The target is a bacterial glycosyl-hydrolase 97 C-terminal oligomerisation domain-containing protein.

Target sequence: MHFAERRGDTTWAHQIASFAIFDSPLLTMAAHPQAVLDNPAADVIKSIPAVWDETIVLPVSGIGELAIFARRTGEVWFLAAMCGPRARTIQVPLSFLGNAQYKASLVRDDKQKADAVVLENKTVQRSDSLTIEMTDGGGFVGRFVAWASRP

Starting minibinder: HHFSLFELRIEILEEAVERAGKYSRKQIVQLKRNVRGLMAFARANGDKSGYSRLKSMMTTLDKREAEIIKRENQ

Every structure and binding outcome here comes from computation, not from experiment.

What does H1Q, at the binder's N-terminal tip, do? Predicted binding stays about the same. H1 has no stable contact, while Q1 rests against the target's Q34, but the binder's H2 stops packing there. One contact seems to replace another, and the starting design remains the template, the best design so far on which each variant is built.

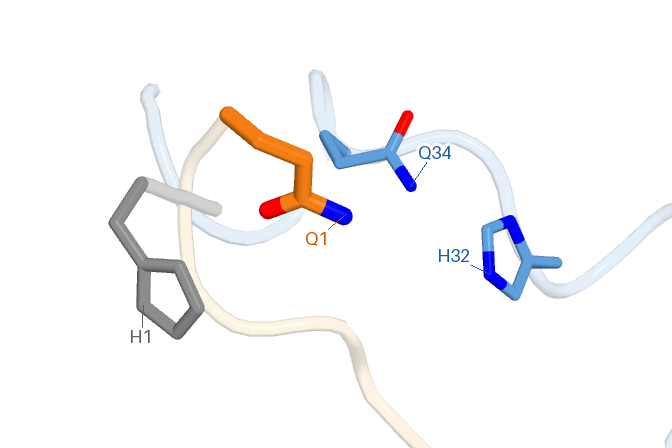
H1Q beside target H32 and Q34, with the old side chain in gray, the new one in orange and target residues in blue. Here and below, any dashes link polar atoms that lie close in one sampled model; the text goes by what most predictions agree on, which may be fewer bonds.

What about H2S, at the start of helix 1? The model finds this variant about as likely to bind as the template. Histidine packs and hydrogen-bonds with target Q34, whereas serine only grazes target L37. The Q34 contact therefore looks dispensable, and the template stays.

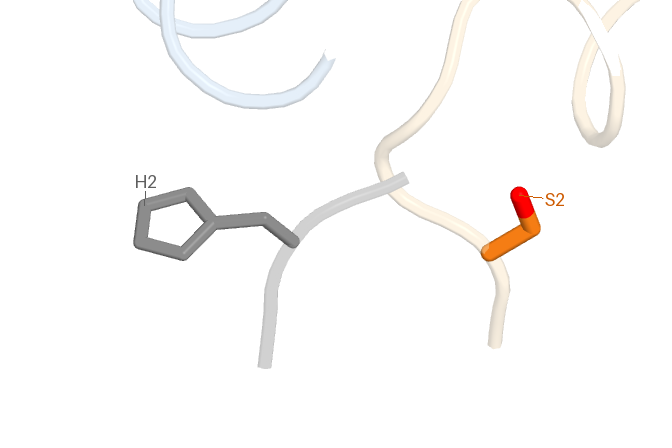
H2S, with the old binder laid onto the new pose and no target residue near enough to draw.

How does the binder respond to S4N, I12V and A16F in helix 1, with Q30F in helix 2? It is far less likely to bind, by the model, which cannot place it reliably. In the template, S4 packs on target P33, I12 and A16 lie at the fringe near target A50, and Q30 hydrogen-bonds to the backbone of target W52. Phenylalanine's side chain cannot make that bond, though any of these changes could be responsible.

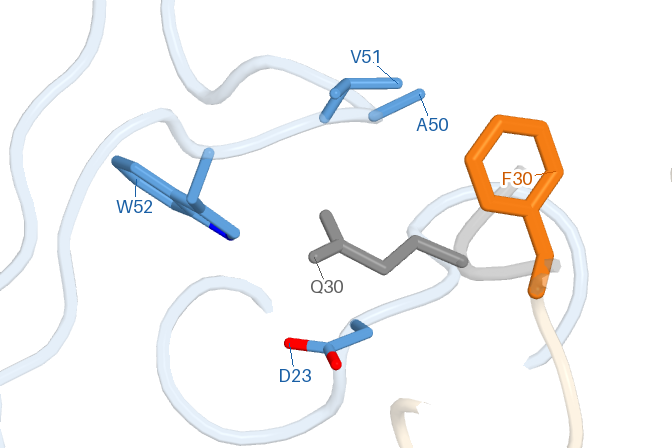
Q30F with target D23, A50, V51 and W52.

What happens when H1Q and I12V join F41Y and A44R in helix 2? Together they are predicted to stabilize the complex. I12 only skims target K46, I48 and A50, but the smaller V12 settles against P49. Y41 gives up phenylalanine's packing on target L27 and A30 for light contact with L27 and P33, R44 just reaches L27, and Q1 holds nothing steadily. The valine's fit is a plausible contributor, but no change is tested in isolation here. This variant becomes the template.

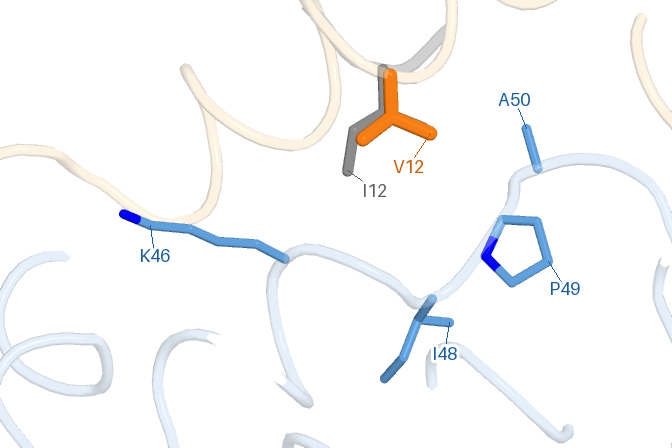
I12V among target K46, I48, P49 and A50.

Next, what do L5V and F6L do in helix 1? Predicted binding is much weaker, with no dependable pose. L5 packs on target M29 in this template, while F6 has no lasting contact. Valine is shorter than leucine and less suited to helices, which may matter, but its effect cannot be separated from that of F6L. Neither is kept.

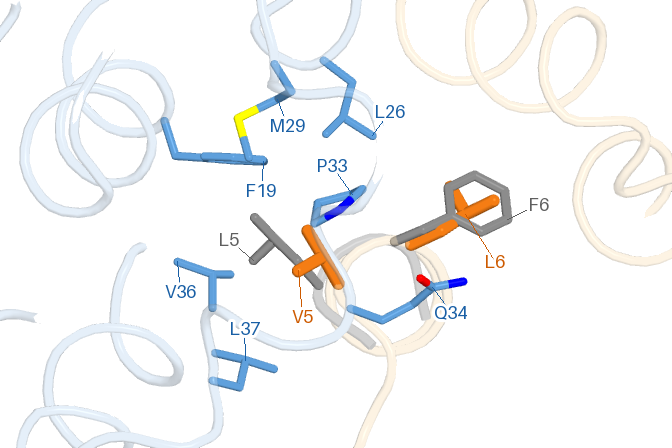
L5V and F6L laid onto the earlier pose, near target F19, M29, P33 and V36.

And L5F, combined with L31Q, L38V and R44L in helix 2? This set is predicted to destabilize the complex severely, leaving its arrangement uncertain. It alters L5, which lies against target M29, and puts a polar group where L31 meets the nonpolar target V51. L38 and R44 make little or no contact beforehand. Disturbed hydrophobic packing is one possible cause, and the template is unchanged.

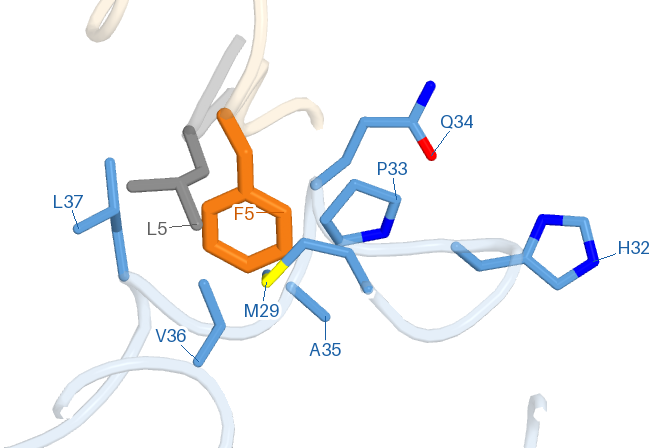
L5F laid onto the earlier pose, with target M29, P33, V36 and L37.

What does R33K alone do in helix 2? The binder becomes far less likely to bind, and the model no longer settles on a pose. R33 packs against target D23 and forms a salt bridge with it. Lysine keeps the charge, so arginine's reach and broad, hydrogen-bonding guanidinium group probably matter too. R33 stays.

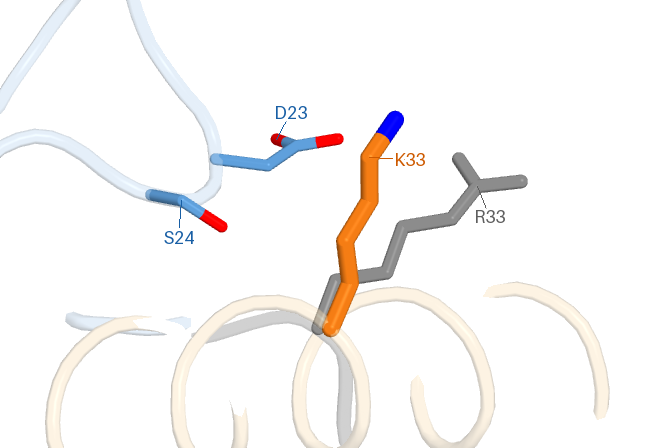
R33K laid onto the earlier pose, beside target D23 and S24.

How do N34K and L38Y, a turn apart on helix 2, fare? The variant is predicted to bind more tightly. N34 hydrogen-bonds to the backbone of target D23, whereas K34 forms a salt bridge with that residue and packs on A50. Y38 lies along target D23, S24 and P25, where leucine had no steady contact. The pose shifts, bringing binder F6 and Y41 onto P25 and binder R9 onto I48. Charge pairing and better coverage of this loop may both help, and both changes enter the template.

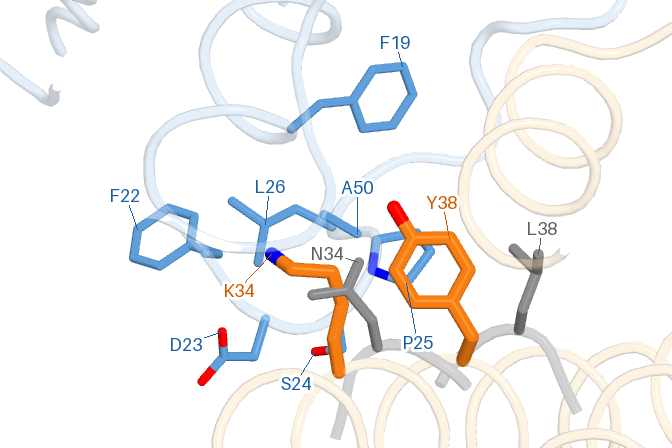
N34K and L38Y with target D23, S24, P25 and A50.

What follows from Y38S? Predicted binding hardly moves. Serine only brushes target D23 and P25, and binder R9 loses its packing on I48. However, binder L5 gains target I16, and R9 and K34 gain hydrogen bonds to the backbones of F19 and A50, respectively. These may compensate, so a ring at 38 does not appear essential. The template keeps Y38.

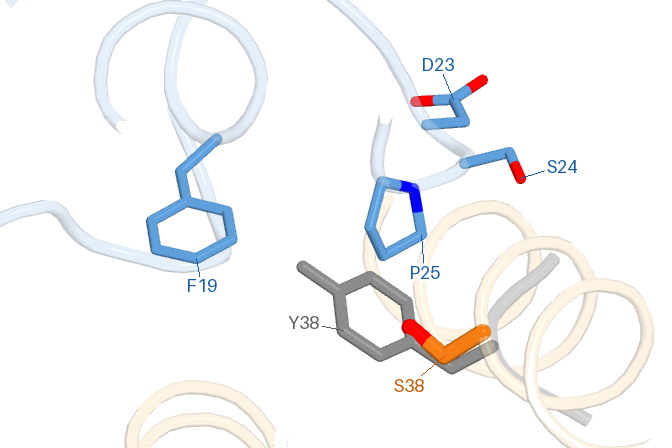
Y38S near target F19, D23, S24 and P25.

And Y38F, which removes just the hydroxyl? This one is predicted to bind more weakly. Phenylalanine keeps target P25 but loses D23 and S24, even as binder K34 gains a hydrogen bond to the backbone of F22. Tyrosine and serine both carry a hydroxyl, suggesting that this partly polar loop prefers one, although no hydrogen bond from it is seen. Y38 stays.

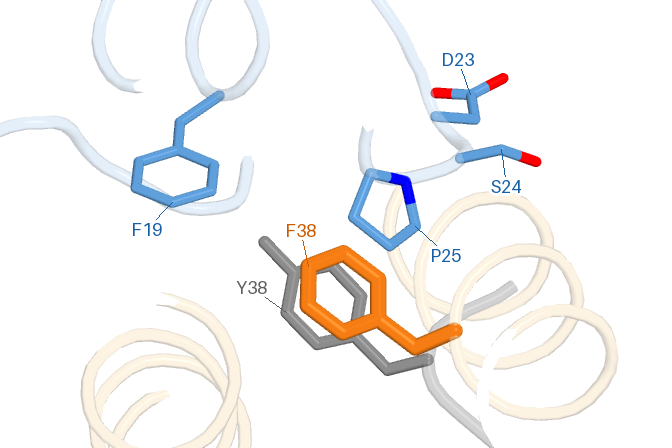
Y38F near target F19, D23, S24 and P25.

What comes of K34E with Y38V? The pair is predicted to destabilize the complex greatly. E34 loses the salt bridge to target D23 and packs on P25, while V38 moves to L26. In the shifted pose, binder F6 and Y41 leave P25, though V12 gains K46. Repulsion between glutamate and D23 is a likely factor, but the valine may share the blame. Both are dropped.

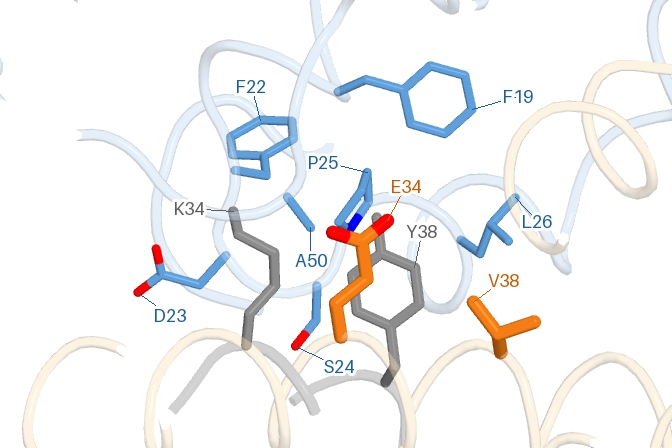
K34E and Y38V with target D23, P25, L26 and A50.

What about F6I, Q30M, K34R and Y38W together? By the model, the variant is less likely to bind. I6 gives up target P25 and scarcely reaches M29, and M30 keeps V51 but loses the hydrogen bond to W52. R34 retains the D23 salt bridge and adds bonds to the backbones of F19 and A50, yet sits near the target's like-charged R71. W38 packs on F19 and P25 but leaves D23 and S24. The losses apparently outweigh the gains, and the template stands.

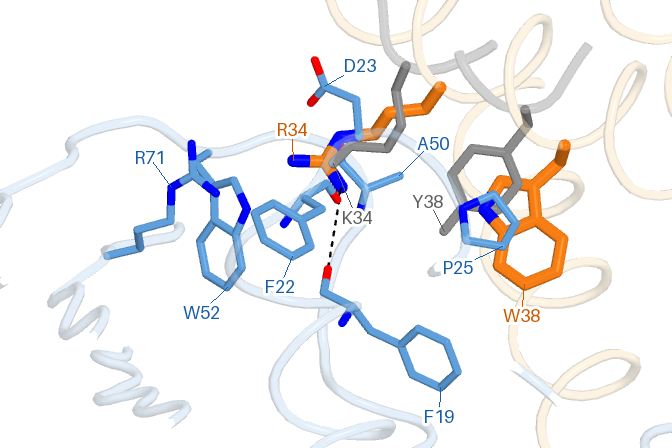
K34R and Y38W with target F19, D23, P25, A50 and R71.

How do Q1N at the tip, R9Y and L13I in helix 1, and G37L in helix 2 play out? The model predicts much weaker binding. Y9 keeps arginine's hydrogen bonds to the backbones of target I48 and P49 and its packing on F19, trading I48 packing for A50. N1 and I13 touch the target only lightly. L37 presses on target D23 where glycine just skirted the loop, and binder L5 and F6 lose F19 and P25. The added bulk may unseat the helices, though the contacts single out no culprit. None of these changes is retained.

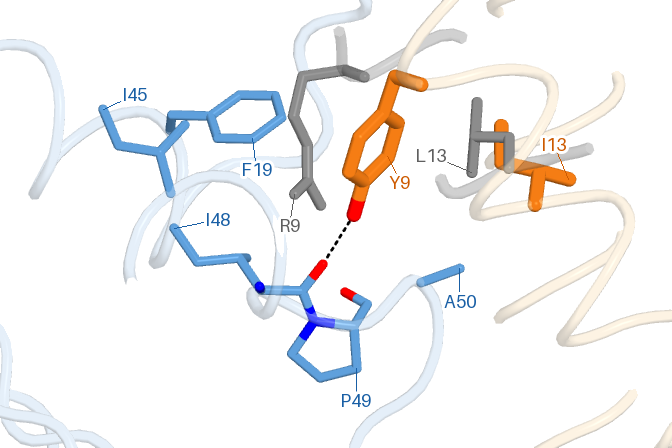
R9Y and L13I with target F19, I48, P49 and A50.

What does L5D, an acid in place of a leucine in helix 1, do? It is predicted to stabilize the complex. L5 packs on target F19 and V36, while D5 keeps F19, adds I45 and hydrogen-bonds to W12 and N39. Binder L8 gains target A42, and R9 gains packing and a backbone hydrogen bond at I45, although the bonds from R9 to P49 and from binder Q27 to D53 disappear. The site seems to offer hydrogen-bond donors that leucine cannot use. D5 joins the template.

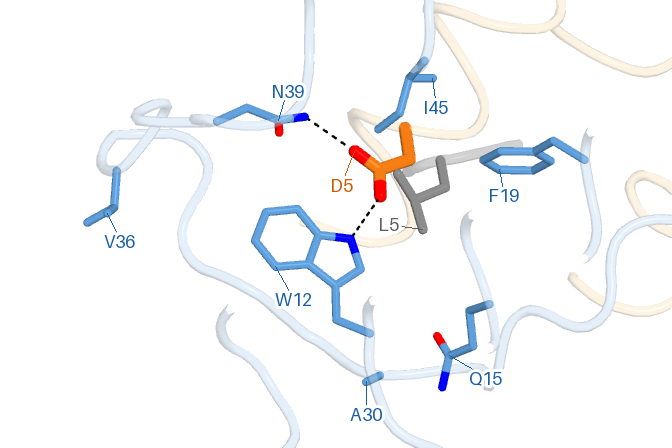
L5D among target W12, F19, V36, N39 and I45.

What happens with Q30L by itself? The binder is far less likely to bind, by the model, and its placement becomes unreliable. Q30 packs on target V51 and hydrogen-bonds to the backbone of W52. Leucine could offer packing but not that bond, a limitation shared by the earlier phenylalanine and methionine. This points to the amide as the important feature, and Q30 stays.

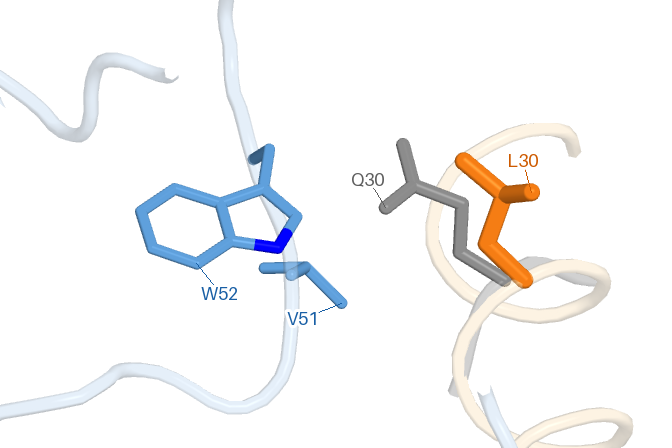
Q30L laid onto the earlier pose, beside target V51 and W52.

How does Y38F behave with D5 in place? It is predicted to bind much more weakly. The ring moves from target D23 and P25 to S24 and P25, and the binder's D5 loses W12, N39 and I45. New contacts from binder Q27 to V51 and D53, and from K34 to D23, do not make up for it. A small change on helix 2 can apparently disturb how helix 1 sits, so tyrosine is retained.

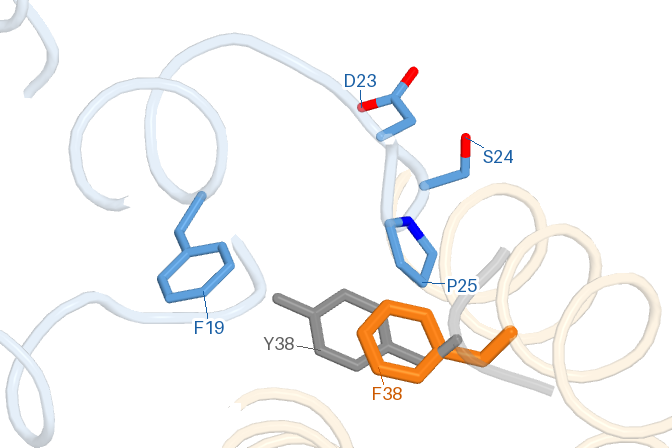
Y38F with target F19, D23, S24 and P25.

What about D5W? Predicted binding weakens. Tryptophan packs on target F19, P25 and M29 but gives up the hydrogen bonds to W12 and N39. The pose shifts: binder F3 and L8 reach L37 and Q27 reaches V51, while F6 leaves P25 and L8 leaves A42 and I45. A large nonpolar surface seems a poor substitute for aspartate's polar pairing, and D5 stays.

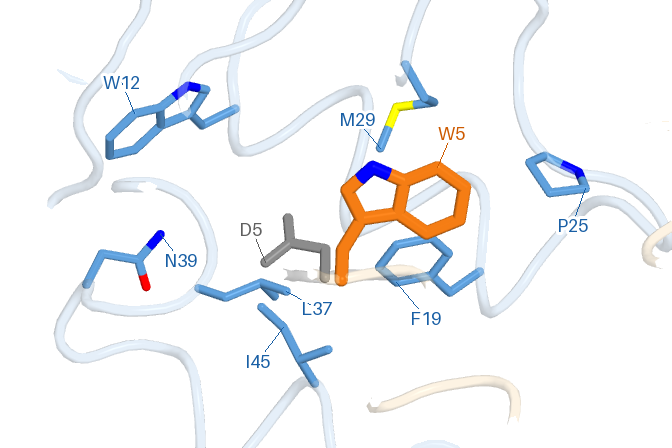
D5W with target W12, F19, P25, M29 and N39.

The best design overall is the L5D variant, which also carries H1Q, I12V, N34K, L38Y, F41Y and A44R. It is predicted to bind far more tightly than the starting design, and the model is confident in its interface.

Final sequence: QHFSDFELRIEVLEEAVERAGKYSRKQIVQLKRKVRGYMAYARRNGDKSGYSRLKSMMTTLDKREAEIIKRENQ

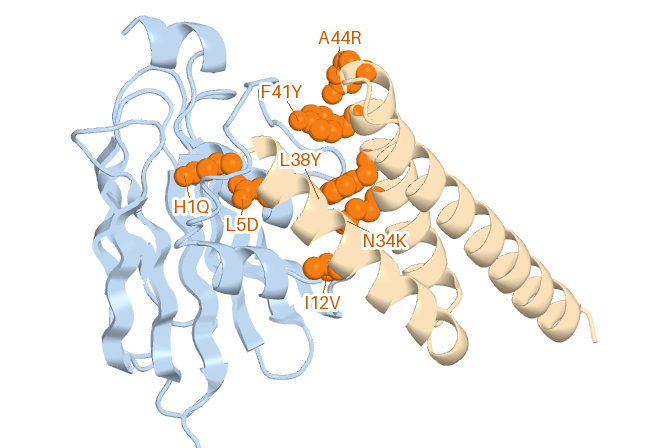
The final complex, with the target in pale blue, the binder in pale orange and side chains that differ from the start as orange spheres.

For this target, the predictions favor polar anchors set among nonpolar contacts. On helix 1, they favor aspartate at binder position 5, facing target W12 and N39. Around it, F6 covers target P25 and L27, L8 lies on A42, I45 and K46, R9 meets F19 and the backbones of I45 and I48, and V12 sits on K46 and P49, though none of these supporting positions is tested alone. On helix 2, they favor glutamine at 30 for the backbone of target W52, and arginine at 33 and lysine at 34 beside D23. Position 38 does best with a hydroxyl-bearing side chain by the target's D23–P25 loop, either tyrosine or, in the one template tested, serine. Binder positions 1 and 2 look tolerant.

The predictions argue against tryptophan at 5, nonpolar replacements at 30, lysine at 33 and phenylalanine at 38. An acid at 34 and bulk at 37 also look risky, though both appear only alongside other changes.